The target is the bacterial protein PtsH: MTDYKILSRTTTIKNALGMHARPAAMIAKLALNATAAIWIGDGENRADASSIIDMLSLGCPKGYEVTLEAENEADMPILDSIKDIIDKGFGENLDG

The starting antibody Fv, numbered sequentially along each chain, is: VH: QVQLVQSGAEVKKPGASVKVSCKASGYTSTSQLIHWVRQAPGQGLEWMGYINPQRGTTKYAQNFQDRVTMTRDTSISTAYMELSRLRSDDTAVYYCAREGRGLVFSRFLEYWGQGTTVTVSS VL: DIVMSQSPSSLSASVGDRVTITCKSSQSIYDSERKRNALAWYQQKPGKSPKLLIYWASNRASGVPDRFSGSGSGTDFTLTISSLQPEDFATYYCQQSLRSVTFGQGTKLEIK

Structure prediction before any mutation:
């Protein structure tokens, strides 16, 4: 059986302030190293993960499930790095 | 409301190329993929690939990889599909399509263009 | 590529009948990251563009009547029309999106 790798990951926004300018900047720095686009989405809309403004427009507060998707398999390490910083709440306070 | 409007019917000879356009109107976003799907007379749907209009990056179905080129012009919200070295079995209706708003990343195609008939005959 | 096989290829039925169309994938199309099956169903009438009916195997698209339902998981999926109406005579396609995009060959539903 020859399968293509799944090029997506899911996670949940954990930090109290959600997707504000600092988390968006952290994500964008990682995504700018990608070979192709990295996407982050909430099921209704998606944003280019290299665009702070696009990500802020998603409005992902604490508790939102987000999907990350790479267009190129070579970018999966970057995708996983982005997932990791989201999983860690961007190093921010997790409690209100 | 999102609409996808395609260019008109084409008649081509074998060996030629065809370029079909697909203009998006209504609420649109360059972050959503534009897919191309064709349908030969009396046959099923065949996916050809997609373009990411924001980046211009593409993914092509394996059997079209060497003959298809997808491009876009974001200033006029238009995607293009060009198929080269046409054969008679490329005679088909060519559709552009995109995901619905609640279907991001799904590659399930809620909005479809009206189709462009391409006839390849000698 | 994941091959999508539909059954039957064609079907004759009367208004009011319950109709079931099946779709089988050559390998599982369960998306373990999204925890959903990457399957859609489309309706296409002659001379018209396809219309999305069902997504994620069982969710009805906007404006699709309640008589249409989807079910199944893994490799085996069904589209059911609970009480066939005159406007339901069309060709139906399943589609997977887990690996690239592939369509089933279609099932033509005709009036008896």
């Amino acid at each position: 059986m020859t399968d293509y790798k799944i090029l997506s990951r899911t996670t949940t926004i954990k930090n109290a302030l959600g997707m504000h300018a600092r988390p968006a900047a952290m994500i964008a720095k990682l995504a700018l190293n990608a070979t192709a686009a990295i996407w982050i989405g909430d099921g209704e809309n998606r944003a280019d993960a290299s665009s702070i403004i696009d990500m802020l427009s998603l409005g992902c507060p604490k508790g939102y499930e987000v999907t990350l998707e790479a267009e190129n398999e070579a970018d999966m390490p970057i995708l996983d790095s982005i997932k990791d910083i989201i999983d860690k709440g961007f190093g921010e306070n997790l409690d209100g | 409301q999102v609409q996808l409007v395609q260019s008109g019917a084409e008649v081509k000879k074998p060996g030629a190329s065809v370029k079909v356009s697909c203009k998006a109107s209504g609420y649109t976003s360059t972050s959503q993929l534009i897919h191309w799907v064709r349908q030969a007379p009396g046959q099923g749907l065949e996916w050809m690939g997609y373009i990411n209009p924001q980046r211009g990056t593409t993914k092509y179905a394996q059997n079209f990889q060497d003959r298809v080129t997808m491009t876009r012009d974001t200033s006029i919200s238009t995607a293009y599909m060009e198929l080269s070295r046409l054969r008679s079995d490329d005679t088909a209706v060519y559709y552009c399509a995109r995901e619905g708003r609640g279907l991001v990343f799904s590659r399930f195609l809620e909005y479809w263009g009206q189709g462009t008939t391409v006839t390849v005959s000698s | 590529d994941i091959v999508m096989s539909q059954s039957p290829s064609s079907l004759s039925a009367s208004v009011g009948d319950r109709v079931t169309i099946t779709c089988k994938s050559s390998q599982s199309i369960y998306d373990s990251e999204r925890k959903r099956n990457a399957l859609a169903w489309y309706q296409q009438k002659p001379g018209k563009s396809p219309k999305l009916l069902i997504y994620w195997a069982s969710n009805r698209a906007s404006g699709v009547p309640d008589r249409f339902s989807g079910s199944g998981s893994g490799t085996d999926f069904t589209l059911t029309i609970s009480s066939l109406q005159p406007e339901d005579f069309a060709t139906y396609y399943c589609q997977q999106s887990l690996r690239s995009v592939t369509f089933g060959q279609g099932t033509k539903l005709e009036i008896k």

Every structure and binding outcome below comes from a structure prediction model, and none has been measured.

Trial 1 makes H:p.Arg101Lys + H:p.Arg107Ile + L:p.Glu33Leu (H: is the heavy chain, L: the light chain, and unprefixed residues are the target's). Predicted binding is weaker than for the reference, the best design so far, which is replaced only when a variant improves on it. Originally, H:Arg101 hydrogen-bonds to Asn45, H:Arg107 forms a salt bridge with Glu69, and L:Glu33 hydrogen-bonds to Thr10. The variant cannot be placed reliably, but its isoleucine and leucine side chains could make no such polar bonds.

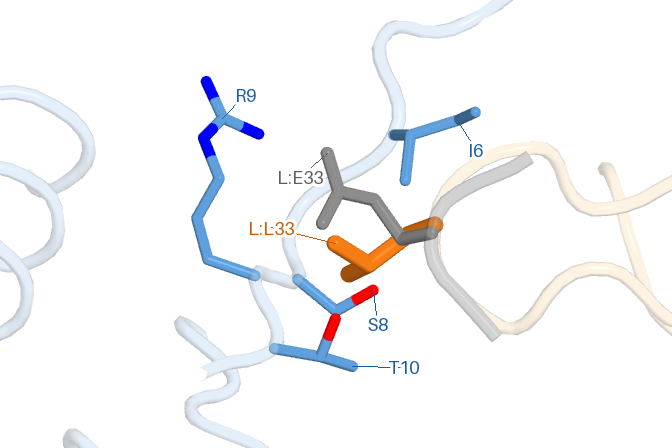
L:p.Glu33Leu is overlaid on the reference pose near Ser8, Arg9 and Thr10, with the old side chain gray, the new one orange and target residues blue. Throughout, dashed lines are the polar contacts of just the one model drawn; some don't hold up in repeat predictions, and the text doesn't count them.

In trial 2, H:p.Tyr27Phe + H:p.Leu33Gln + L:p.Arg99Lys is expected to hurt. H:Tyr27 has no lasting contact, whereas H:Leu33 rests against Arg46 and L:Arg99 engages Asp3 and Tyr4. The new pose is uncertain, and no single mutation can be blamed.

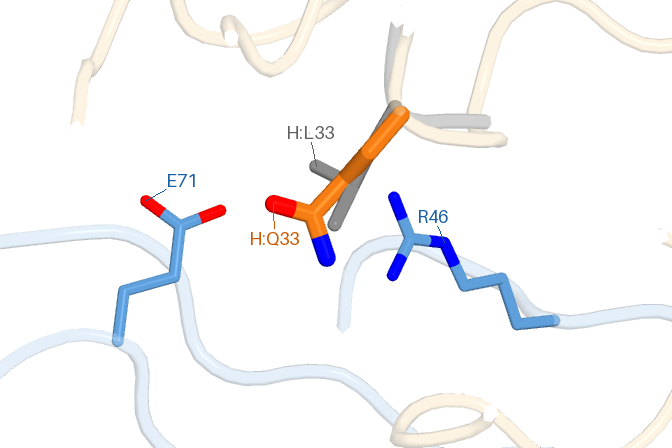
H:p.Leu33Gln is overlaid on the reference pose beside Arg46 and Glu71.

Trial 3, H:p.Tyr27Val + H:p.Ser31Thr, leaves predicted binding about the same, so the reference stands. H:Val27 also stays off the target. H:Thr31 keeps the hydrogen bond from its own backbone to Arg46 but loses the one to that residue's backbone, which apparently matters little here.

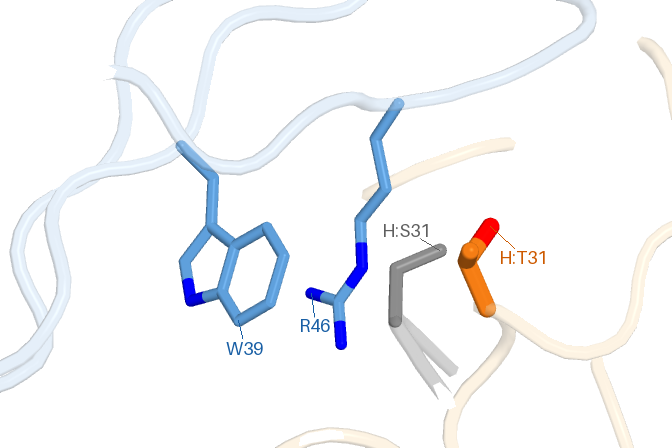
H:p.Ser31Thr is shown with Trp39 and Arg46.

With H:p.Arg55Trp + H:p.Phe105Trp in trial 4, the modelled interface deteriorates. H:Arg55 normally pairs with Asp48 and hydrogen-bonds to Ser50, while H:Phe105 covers a patch formed by Trp39, Ile40, Gly41, Arg46, Thr67 and Glu69. No dependable pose emerges; the lost charge, the added bulk or both could be responsible.

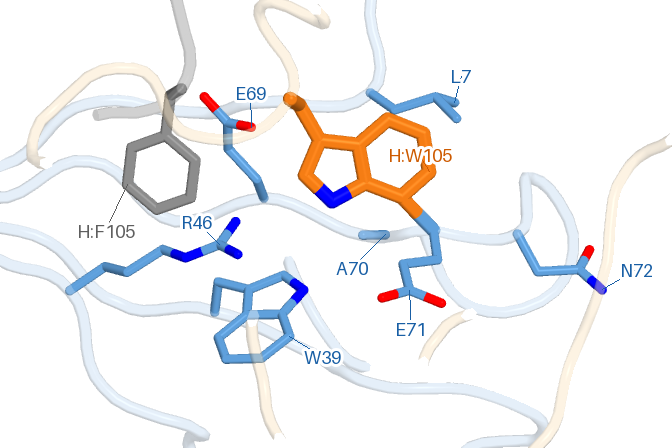
H:p.Phe105Trp is shown with Trp39, Arg46, Glu69 and Glu71.

Trial 5 introduces H:p.Ser31Arg + L:p.Arg99Gly, and predicted binding is stronger. H:Arg31 keeps a backbone hydrogen bond to Arg46, lies against Trp39 and Arg46, and reaches Asp54 to form a salt bridge. L:Gly99 gives up the old hold on Asp3 and only grazes Tyr4. The long, positive heavy-chain residue plausibly outweighs that loss, though neither mutation is tested alone. Both enter the reference.

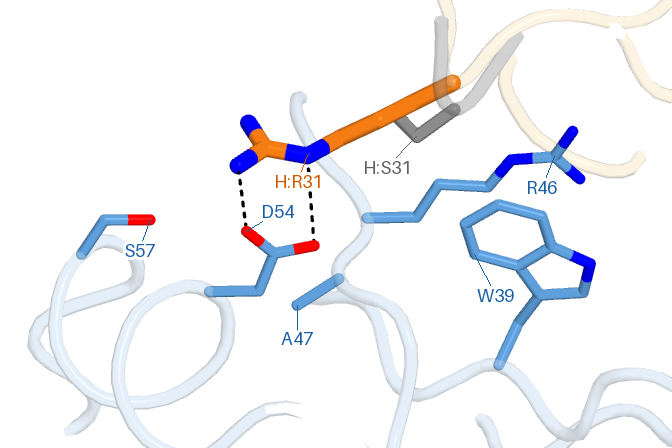
H:p.Ser31Arg is shown with Trp39, Arg46, Asp54 and Ser57.

Trial 6, H:p.Val104Gln + L:p.Arg34Leu, is expected to hurt. H:Gln104 touches Gly43 where valine met Glu44 and Arg46, and L:Leu34 settles against Thr67, which arginine only brushed. H:Glu99 gains a salt bridge with Arg46, but H:Phe105 loses contact with Trp39, Gly41 and Arg46. The cost may therefore lie in disturbing a well-packed neighbour.

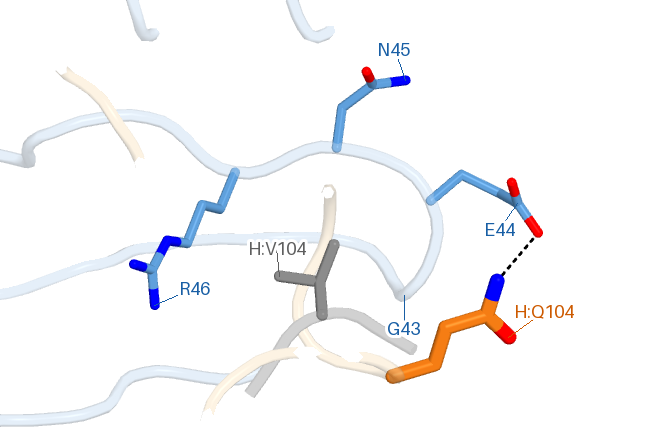
H:p.Val104Gln is shown with the stretch from Gly43 to Arg46.

The mutations in trial 7 are H:p.Phe105Glu + L:p.Glu33Gln, and the modelled interface deteriorates. The binder takes a different pose, with L:Gln33 at Trp39 instead of the strand around Thr10. H:Glu105 leaves most of the phenylalanine's patch and sits near Asp42 and Glu69, where like charges probably repel.

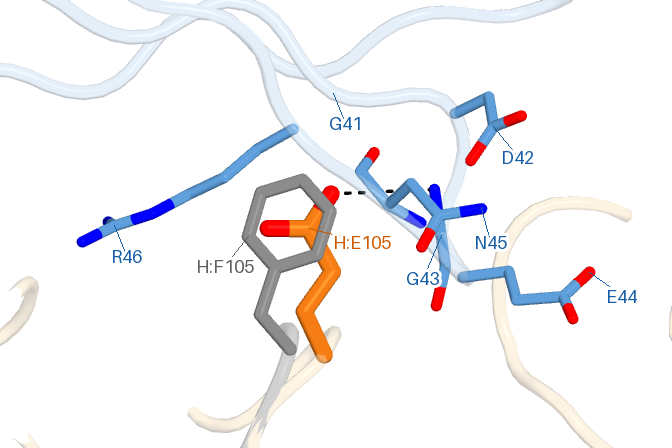
H:p.Phe105Glu is shown near Gly41 through Arg46, with the old binder overlaid on the new pose.

In trial 8, H:p.Arg31Thr + L:p.Glu33Asp makes predicted binding far weaker. There is no trustworthy pose to inspect, but both side chains are shorter. Threonine cannot form the salt bridge with Asp54, and aspartate may fall short of Thr10 despite keeping glutamate's charge.

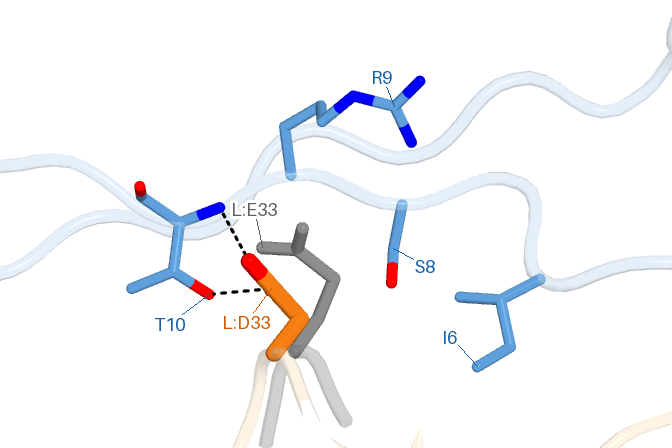
L:p.Glu33Asp is shown with Ile6, Ser8, Arg9 and Thr10.

Trial 9 tests H:p.Val104Ile + L:p.Glu33Arg, which is expected to hurt. In the reference, H:Val104 lies against Glu44 and Arg46, and L:Glu33 runs alongside Arg9. Putting a positive charge beside Arg9 is a plausible penalty, although the uncertain pose cannot confirm it.

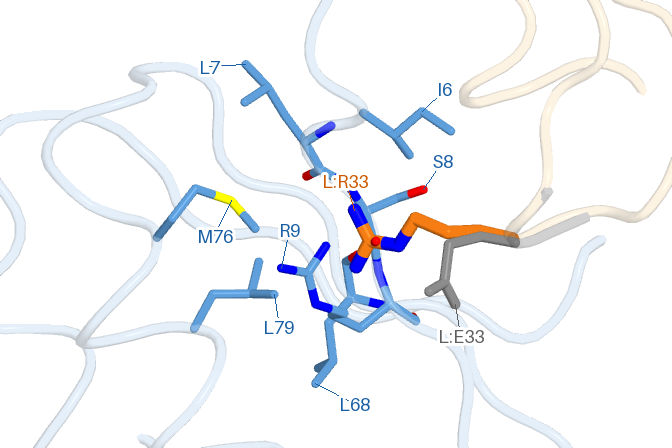
L:p.Glu33Arg is overlaid on the reference pose near Ile6, Leu7, Ser8 and Arg9.

After H:p.Arg31Phe + L:p.Ser32Arg in trial 10, predicted binding is weaker. L:Arg32 gains a salt bridge with Asp3 and firmer contact with Ile6. H:Phe31 preserves the packing against Trp39 and Arg46 but touches Asp54 without a complementary charge, suggesting that bulk alone does not replace arginine there.

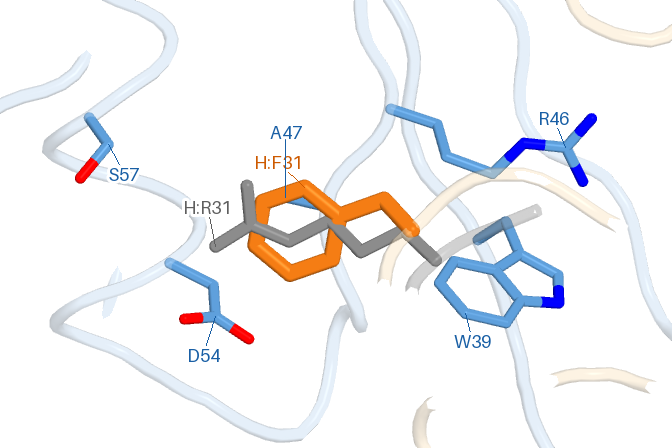
H:p.Arg31Phe is shown with Trp39, Arg46 and Asp54.

Trial 11 combines H:p.Asn52Val + L:p.Ser32Phe + L:p.Ser100Val, and the modelled interface improves. H:Val52 stays against Trp39 but loses a hydrogen bond to Glu71, while L:Phe32 and L:Val100 only graze Ile6 and Tyr4, as the serines did. These contacts do not explain the gain. Elsewhere, H:Arg31 meets Asn45 and H:Leu103 bonds backbone to backbone with Gly43. All three mutations are carried forward.

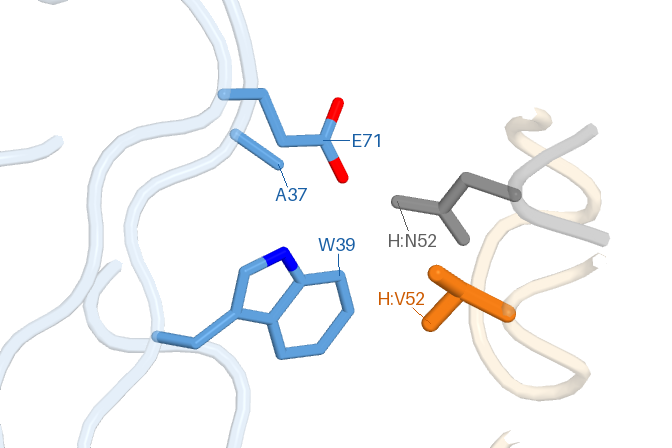
H:p.Asn52Val is shown with Ala37, Trp39 and Glu71.

In trial 12, L:p.Arg34Leu + L:p.Val100Ser is expected to hurt. L:Leu34 skims Ser8, Thr10 and Thr67 just as arginine did, L:Ser100 loses a faint contact with Tyr4, and H:Arg31 shifts its packing from Asn45 to Asp54. Such small differences offer no clear cause.

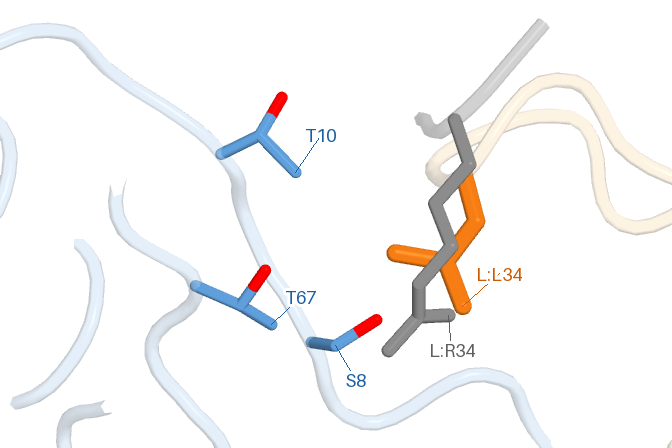
L:p.Arg34Leu is shown with Ser8, Thr10 and Thr67.

Trial 13 makes H:p.Val52Ile + H:p.Phe105Asp, and the modelled interface deteriorates sharply. The binder no longer has a reliable placement. Isoleucine enlarges a residue that rests on Trp39, but the likelier problem is exchanging a broadly packed ring for a small acid near Glu69, echoing trial 7.

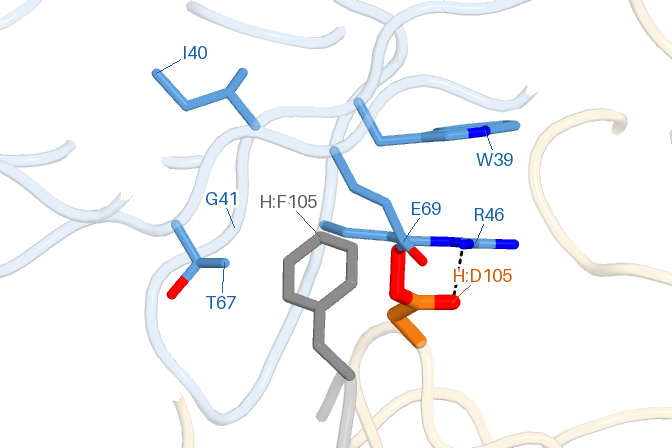
H:p.Phe105Asp is shown with Trp39, Ile40, Gly41, Arg46, Thr67 and Glu69.

With L:p.Phe32Ser + L:p.Ala38Arg in trial 14, predicted binding is essentially unchanged, and neither mutation is kept. L:Ser32 still brushes Ile6, and L:Arg38 forms a salt bridge with Glu69 where alanine made no contact. Losses elsewhere, including a hydrogen bond from H:Arg31 to Ser57, may offset that gain.

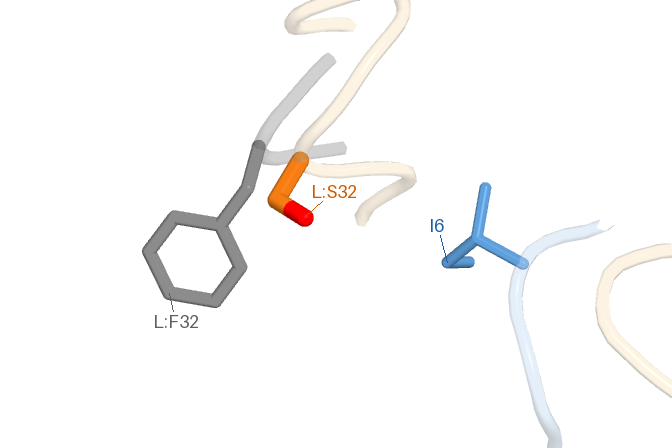
L:p.Phe32Ser is shown with Ile6.

Trial 15, H:p.Arg107Lys + L:p.Glu33Asp + L:p.Gly99Asn, is expected to hurt greatly. In the reference, H:Arg107 pairs with Glu69, L:Glu33 bonds to the Thr10 backbone, and L:Gly99 grazes Tyr4. The variant's pose is unresolved, but this second large drop involving L:Asp33 suggests that reach matters even when charge is conserved.

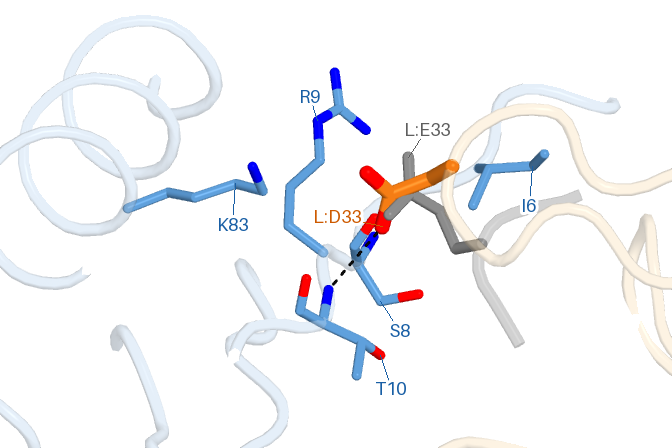
L:p.Glu33Asp is shown with Ser8, Arg9, Thr10 and Lys83.

In trial 16, H:p.Val52Asn + H:p.Val104Gln is expected to help, and the variant becomes the reference. H:Asn52 recovers its hydrogen bond to Glu71, and H:Gln104 trades valine's broad contact from Gly43 to Arg46 for packing and hydrogen bonding at Gly43 alone. The pose shifts, letting H:Arg55 bond to the Ala36 backbone and the H:Gly100 backbone bond to Arg46. H:Gln104 accompanied a loss in trial 6, so its effect seems to depend on its surroundings.

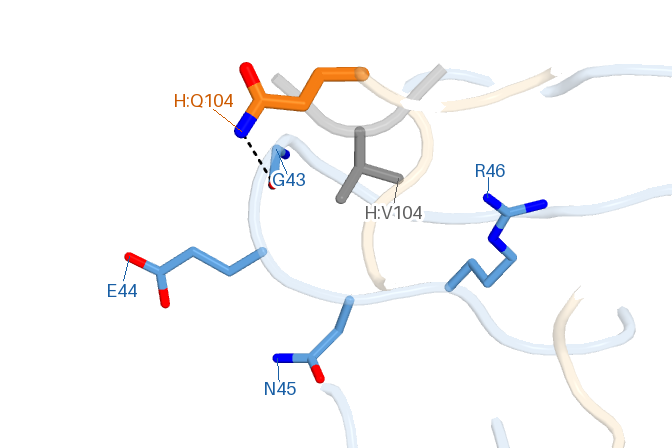
H:p.Val104Gln is shown with Gly43, Glu44, Asn45 and Arg46.

Trial 17 pairs L:p.Arg34Leu + L:p.Ala38Arg, and predicted binding is stronger. In the reference, L:Arg34 now forms a salt bridge with Glu69. L:Arg38 takes over that pairing while L:Leu34 rests against Ser8, although H:Thr57 loses its bond to Glu71. Neither mutation featured in an improvement before, so they may work together, one supplying the charge and the other the packing. Both are kept.

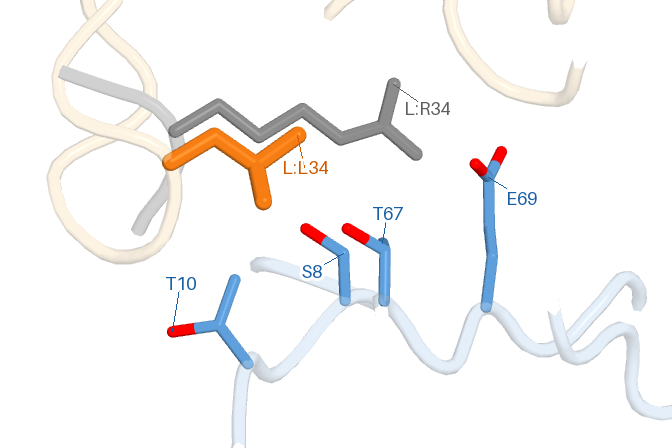
L:p.Arg34Leu is shown with Ser8, Thr10, Thr67 and Glu69.

The trial 17 variant is the best overall, with a confidently modelled interface and far stronger predicted binding than the start: VH: QVQLVQSGAEVKKPGASVKVSCKASGYTSTRQLIHWVRQAPGQGLEWMGYINPQRGTTKYAQNFQDRVTMTRDTSISTAYMELSRLRSDDTAVYYCAREGRGLQFSRFLEYWGQGTTVTVSS VL: DIVMSQSPSSLSASVGDRVTITCKSSQSIYDFELKRNRLAWYQQKPGKSPKLLIYWASNRASGVPDRFSGSGSGTDFTLTISSLQPEDFATYYCQQSLGVVTFGQGTKLEIK

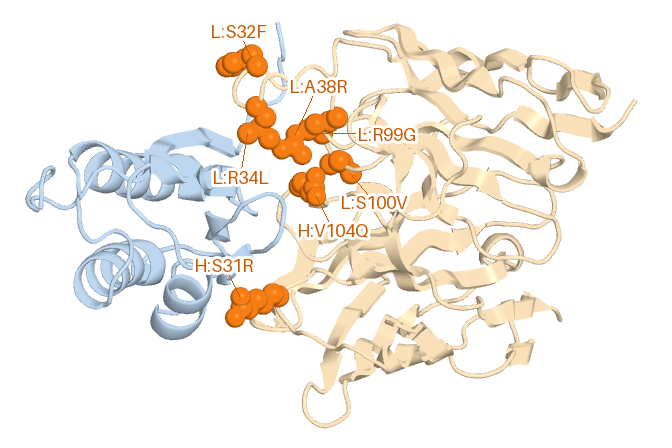
The whole final complex shows the target in pale blue, the binder in pale orange and side chains that differ from the start as orange spheres.

Against PtsH, the predictions favor long, positive side chains facing the target's acids: H:Arg31 at Asp54, H:Arg55 at Asp48, and H:Arg107 and L:Arg38 at Glu69. Arg46 is met in turn by H:Glu99 and by backbone hydrogen bonds from the third heavy-chain loop. Amides suit the final pose at H:Asn52, facing Glu71, and H:Gln104, facing Gly43.

They also favor a hydrophobic side chain on the patch around Trp39, Ile40, Gly41 and Thr67. H:Phe105 fills it in earlier references and H:Leu103 in the final model, so covering it may matter more than which position does so. On the light chain, the preference is for a full-length glutamate, L:Glu33, beside Arg9, with nonpolar L:Phe32 and L:Leu34 against Ile6 and Ser8.

The changes to avoid, all judged in combination with others, are acids in place of H:Phe105, loss of the charge on H:Arg31, and shortening, neutralizing or reversing the charge of L:Glu33.